A nanobody against integration host factor subunit alpha

A phenylalanine on a helix of the target lay in the midst of the binding site, among aliphatic side chains, with charged residues and the edge of a strand nearby. The target was integration host factor subunit alpha from Gammaproteobacteria, and the binder was a nanobody (VHH). All structures were computed, and every effect on binding was judged from a prediction model's assessment of the interface, not measured.

Target sequence: MALTKADLAENLFEKLGYSKRDAKETVEMFFEEIRKALESGEQVKLSGFGNFDLRDKNERPGRNPKTGEDIPISARRVVTFRPGQKLKARVENIKPD

Starting nanobody: EVQVVESGGGLVQPGGSLRLSCAASGFTESFSLYMVGWYRQAPGNQHERVAIIYPFNLEVYPDSVKGRFTISRDNAKNTGYLQMNSLKSEDTAVYYCATGRYRGGEYYFDYWGQGTQVTVSS

Backbone model:
Amino acid sequence: MALTKADLAENLFEKLGYSKRDAKETVEMFFEEIRKALESGEQVKLSGFGNFDLRDKNERPGRNPKTGEDIPISARRVVTFRPGQKLKARVENIKPD
Amino acid sequence: EVQVVESGGGLVQPGGSLRLSCAASGFTESFSLYMVGWYRQAPGNQHERVAIIYPFNLEVYPDSVKGRFTISRDNAKNTGYLQMNSLKSEDTAVYYCATGRYRGGEYYFDYWGQGTQVTVSS
Repeated sequence: MALTKADLAENLFEKLGYSKRDAKETVEMFFEEIRKALESGEQVKLSGFGNFDLRDKNERPGRNPKTGEDIPISARRVVTFRPGQKLKARVENIKPD
Repeated sequence: EVQVVESGGGLVQPGGSLRLSCAASGFTESFSLYMVGWYRQAPGNQHERVAIIYPFNLEVYPDSVKGRFTISRDNAKNTGYLQMNSLKSEDTAVYYCATGRYRGGEYYFDYWGQGTQVTVSS
């Protein structure tokens, strides 16, 4: 079973006293602000959880090693997530079923 | 009415550290629903965003302060903080705290403090 945005909103309602409308709205805008910050090229940190980082990969020469043909590698911006120490430690303690 | 007051500015040598505080009051709802932002303005320059912390401790930083500044908050004390490390002369500015919350599909900084001076000089 996958954790969803709806599940997060339900937790805000049940555990933190948010109205259902405020809970849903808060979850939606949380992810929207992450999207906007990344679109703007800014660093996004979630304290105690991890970071989202951007890497720019420039177009550069490439070559097919079998044919020798030049094949350019496309420029692109890549989003990566790096888990923080607390998250890594908790995941590493998972016992296999 | 929501009010914010900055403190913690001062004179510091390059490479030094300062911690700014943003004491907030007058909220009709929990401070945890509000975002806190730090902006700065040096003479002759536009306001520059330094850091924002959104609900659930989502922190956003521009490249100019990445790795040197850390925004945080204590919701029980209605207080935001900016820890500034490895300070450079370029960080000299008046630092402003701002706060606001989501409305109309966006977050807005509706409430601003008076600013606190930070001077980095040898």

Numbering runs sequentially along each chain and follows no antibody scheme. At the start, the binder's CDR2 lay across the target helix carrying F30 and paired with the target strand at Q43 and K45. CDR3 met target M29, E33 and K36, CDR1 touched target Y18, and framework residue R49 of the binder formed a salt bridge with target E42. Each variant added one binder mutation to the best design so far and was compared with it.

V60N, in CDR2, was predicted to weaken binding and was not kept. The valine had rested against target A37 and E42, whereas the asparagine variant could not be placed on the target with confidence. A polar amide is probably a poor partner for the methyl group of A37, which offers it no hydrogen bond.

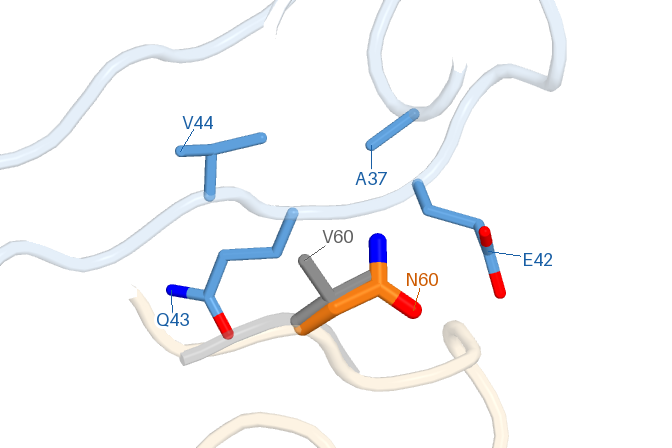
V60N laid onto the earlier design's pose, with the old side chain in gray, the new one in orange and target A37, E42, Q43 and V44 in blue. In every panel, a dashed line is a polar contact in that particular model; the text counts only contacts that most of the models share.

With N57M, also in CDR2, the design ranked lower. The asparagine had only grazed target K45, L46 and S47, yet its replacement left no reliable binding pose. Such light contacts do not explain the result, though asparagine may have helped shape the loop.

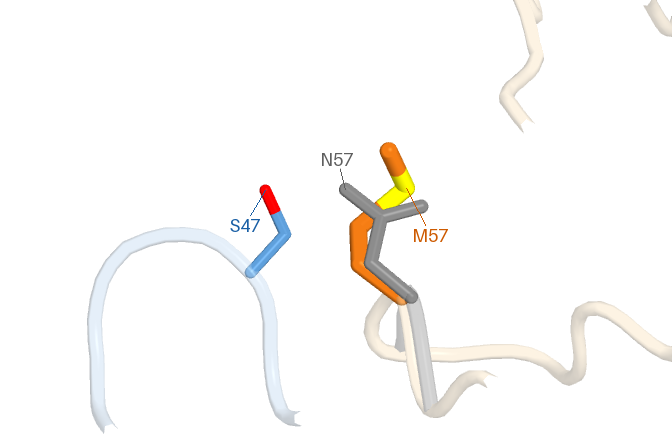
N57M beside target S47.

M35A, in CDR1, improved the modelled interface and was carried forward. Neither methionine nor alanine made a lasting contact with the target, and elsewhere binder Y61 stopped packing against target Q43. The contacts do not account for the gain; the smaller side chain may have given the binder's own loops room to settle.

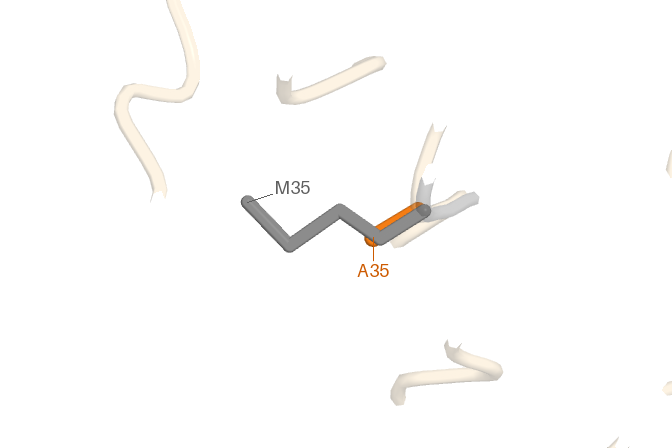
M35A, with no target residue close enough to be drawn.

The CDR2 mutation L58Q was predicted to destabilize the complex greatly. Leucine had nestled among target F30, I34 and L46, a hydrophobic patch spanning helix and strand. With glutamine, the model found no convincing arrangement of the two proteins. Burying an amide there would presumably cost its hydrogen bonds to water and also spoil the fit that leucine had.

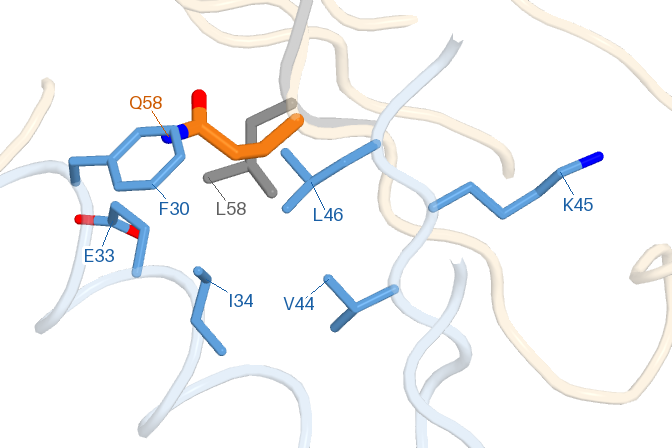
L58Q laid onto the earlier design's pose, with target F30, E33, I34, V44, K45 and L46.

At the neighbouring position, E59S made the design less likely to bind, by the model. Serine kept the backbone hydrogen bond to target K45 but lost the glutamate's packing against that lysine. Binder V60 also came away from target E42, while binder N57 gained a backbone hydrogen bond to target S47. The long, acidic side chain seems to have suited the lysine in a way that backbone pairing could not replace.

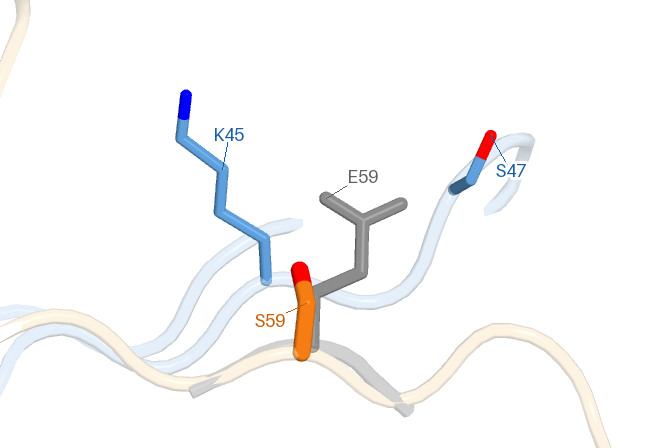
E59S with target K45 and S47.

Y61H, further along CDR2, ranked far lower. Like the tyrosine, histidine made a backbone hydrogen bond to target Q43 and lay against target K45, so the contacts leave the large drop unexplained. The bigger tyrosine ring may cover the hydrocarbon part of the lysine better.

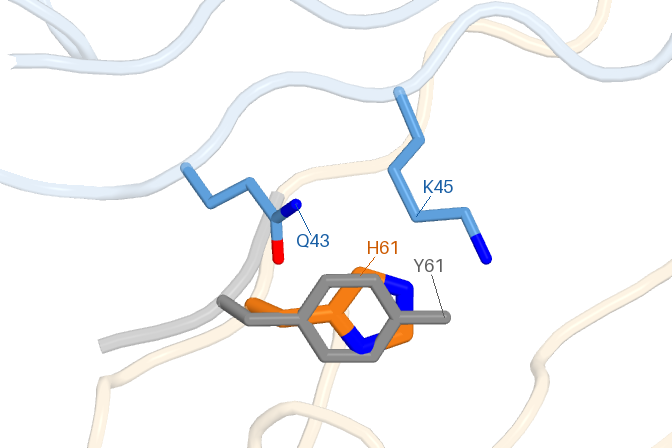
Y61H with target Q43 and K45.

When Y54W was made in CDR2, the modelled interface deteriorated. Tyrosine had both touched target E33 and hydrogen-bonded to it, and tryptophan kept only the packing. Binder Y107 lost its contact with E33 too, although binder Y61 regained target Q43. The tyrosine hydroxyl was probably well placed to donate to the carboxylate, in a geometry the indole could not match.

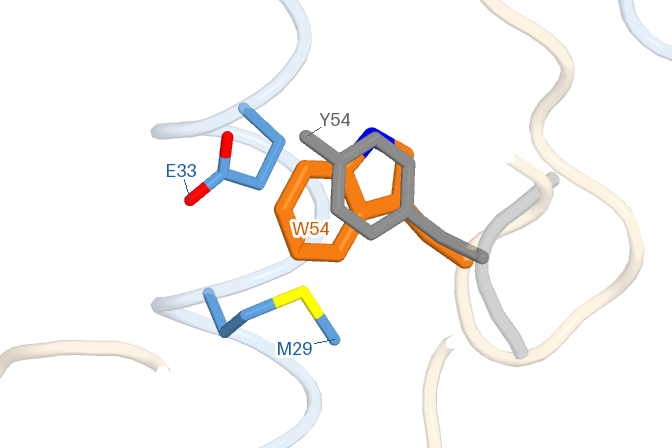
Y54W with target M29 and E33.

L58I was predicted to weaken binding sharply. Leucine's fit against target F30, I34 and L46 gave way to an uncertain placement of the binder. Isoleucine is the same size and also hydrophobic, but it branches next to the backbone, which suggests that this patch was sensitive to shape.

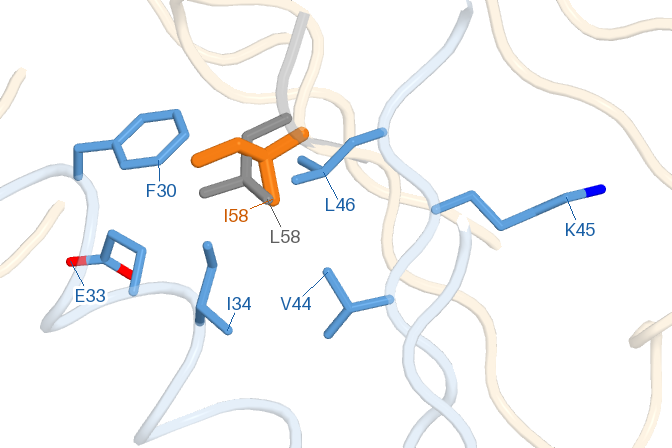
L58I with target F30, E33, I34, V44, K45 and L46.

In CDR3, Y102I was predicted to stabilize the complex, and it joined M35A in the best design so far. Tyrosine had leaned on target M29 alone, while isoleucine reached both M29 and E25, one helical turn apart. Binder Y61 also resumed packing against target Q43. A compact aliphatic group may fit between the methionine and the stem of the glutamate more readily than a flat ring.

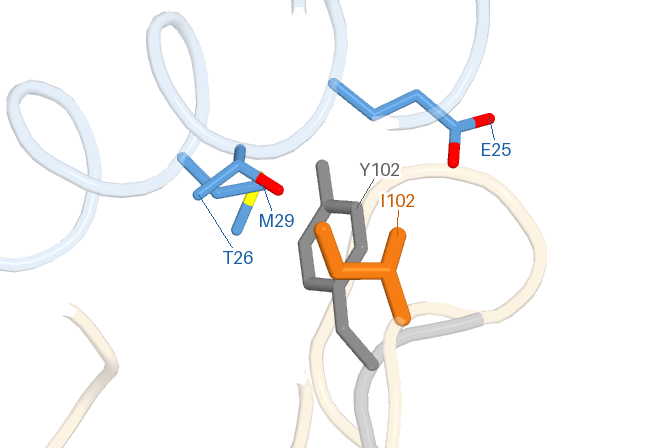
Y102I with target E25, T26 and M29.

Y61N left the design much less likely to bind, by the model. Tyrosine had lain against target Q43 and K45 and bonded to the backbone of Q43, but the asparagine variant had no dependable pose. Together with the histidine result, this suggests that smaller polar side chains could not stand in for the broad ring along this strand.

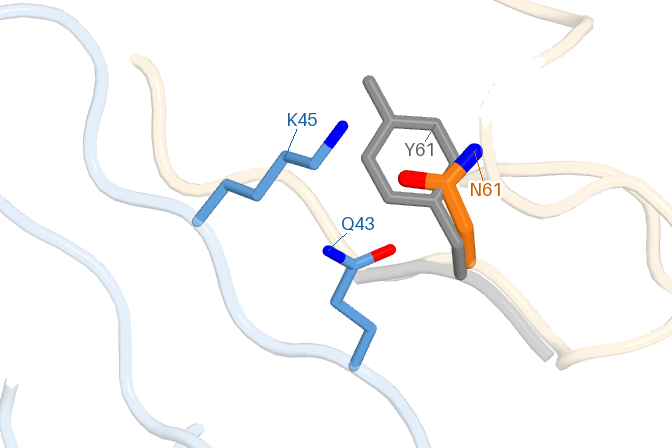
Y61N with target Q43 and K45.

The L58V variant ranked far below the best design so far. Where leucine had engaged target F30, I34 and L46, valine left the model unsure how the chains met. Valine is shorter and shares isoleucine's early branch. All three replacements point to a need for leucine's combination of reach, shape and nonpolar surface.

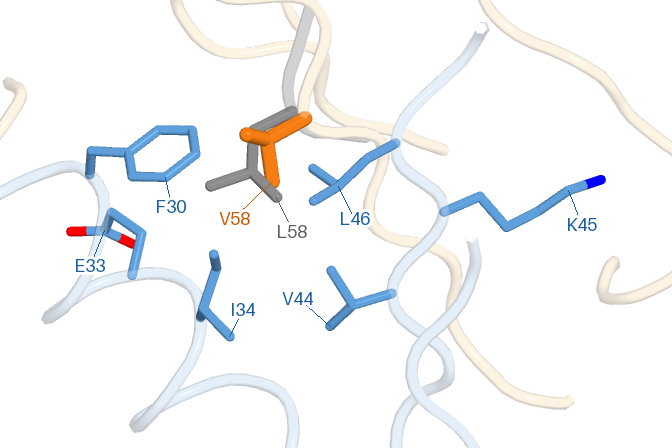
L58V with target F30, E33, I34, V44, K45 and L46.

With Y107F, in CDR3, the modelled interface deteriorated severely. Tyrosine had covered target M29 and E33, whereas phenylalanine held only M29, which binder P55 now touched as well. The two side chains differ only by a hydroxyl, so that group may have helped orient the ring toward E33, although no hydrogen bond from it to the target was seen.

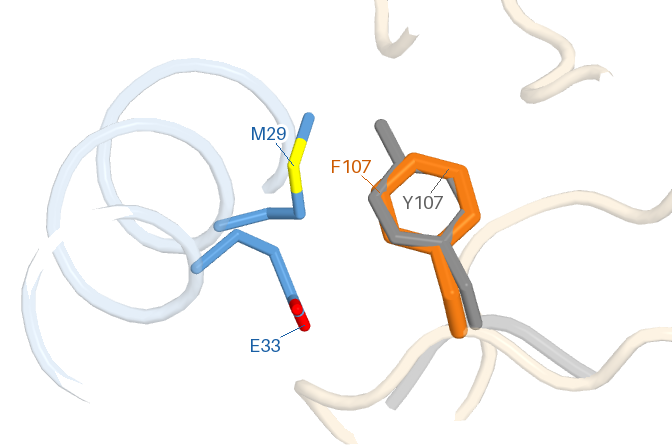
Y107F with target M29 and E33.

Next to it, E106Y was predicted to weaken binding. In the starting design this glutamate had formed a salt bridge with target K36 and sat near the like charge of target E33, but in the best design so far it merely brushed target M29. Tyrosine made only a glancing contact with K36, and binder Y107 lost its packing on M29. The added ring may have disturbed its neighbour while contributing little itself.

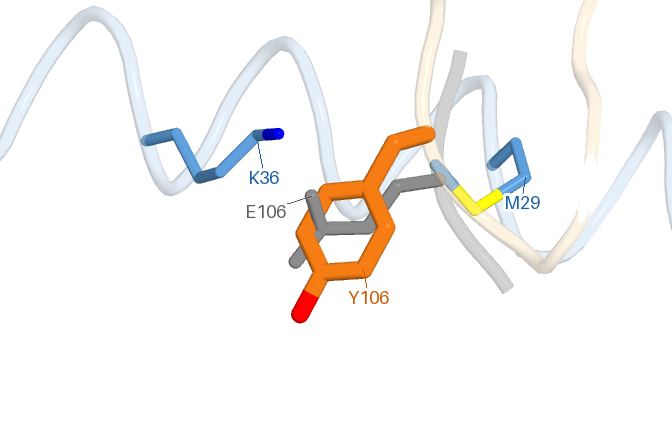
E106Y with target M29 and K36.

F56L, in CDR2, was predicted to strengthen binding and was kept alongside M35A and Y102I. Phenylalanine had been in contact with target L12, T26 and F30, and leucine met the same residues. The differences lay elsewhere: binder L58 added packing against target E33, and binder R101 formed a salt bridge with target E25. The smaller hydrophobic side chain plausibly let the surrounding loops sit better on the helix.

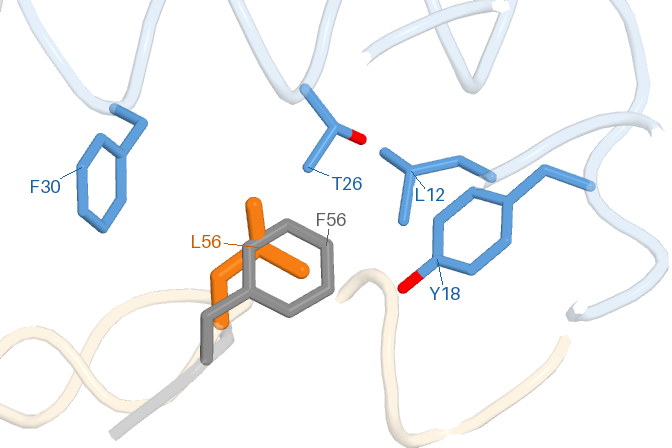
F56L with target L12, Y18, T26 and F30.

Y107M ranked lower than that design. Methionine only skimmed target M29 and E33, where tyrosine had packed against both. Binder L58 lost its contact with E33, and the salt bridge from binder R101 to target E25 disappeared. As with phenylalanine, a nonpolar side chain without the hydroxyl appeared insufficient for this partly charged surface.

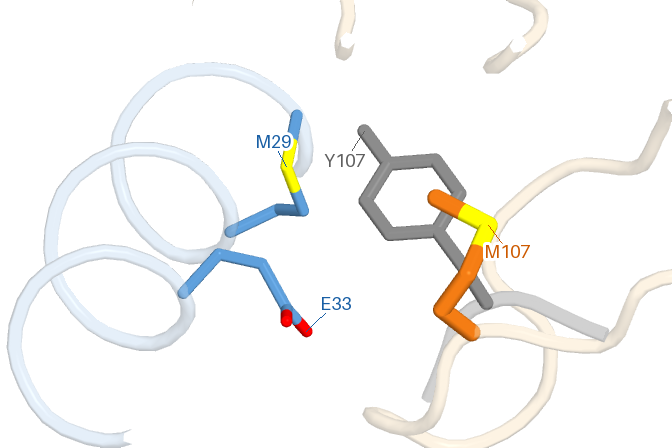
Y107M with target M29 and E33.

S32V, in CDR1, left predicted binding about the same and was not adopted. Serine and valine each made only faint contact with target Y18, consistent with a position at the rim of the interface.

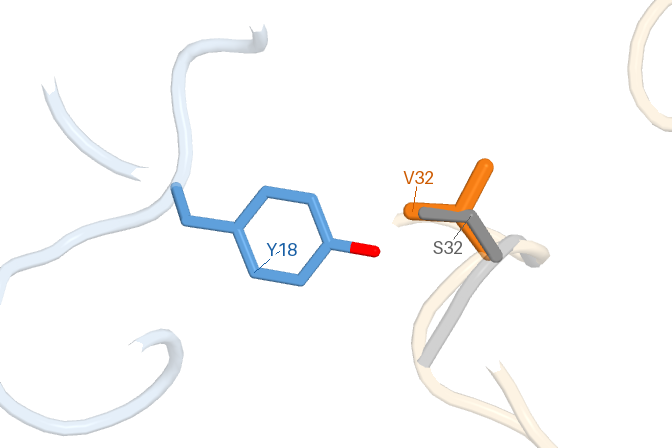
S32V beside target Y18.

The best design overall carried M35A/F56L/Y102I and ranked far higher than the start, with an interface predicted at moderate confidence.

Final nanobody: EVQVVESGGGLVQPGGSLRLSCAASGFTESFSLYAVGWYRQAPGNQHERVAIIYPLNLEVYPDSVKGRFTISRDNAKNTGYLQMNSLKSEDTAVYYCATGRIRGGEYYFDYWGQGTQVTVSS

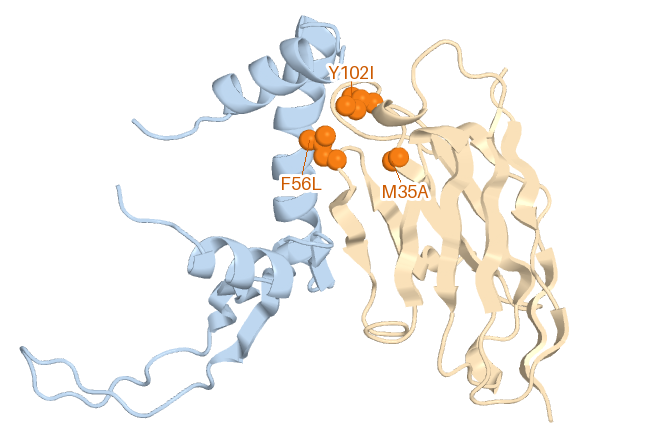
The whole final complex, with the target in pale blue, the binder in pale orange and the side chains that differ from the start as orange spheres.

Against this target, the predictions favored a CDR2 that covered the hydrophobic patch and paired with the adjoining strand. At binder position 58 they favored leucine against target F30, I34 and L46, and at 56 leucine over phenylalanine against target L12, T26 and F30. Along the strand they preferred binder E59 and Y61, whose backbones bonded to target K45 and Q43 while their side chains added packing, with the small, nonpolar binder V60 facing target A37.

On the helix, the predictions favored tyrosines at binder positions 54 and 107 around target E33, and isoleucine at 102 against target E25 and M29. Salt bridges from binder R101 to target D22 and E25, and from binder R49 to target E42, completed the modelled interface, though neither arginine was varied. Where direct contact was light or absent, alanine was preferred to methionine at binder position 35, asparagine to methionine at 57, and glutamate to tyrosine at 106. The changes most to avoid, by the model, were a polar or beta-branched residue at 58, a smaller polar residue at 61, and phenylalanine in place of tyrosine at 107.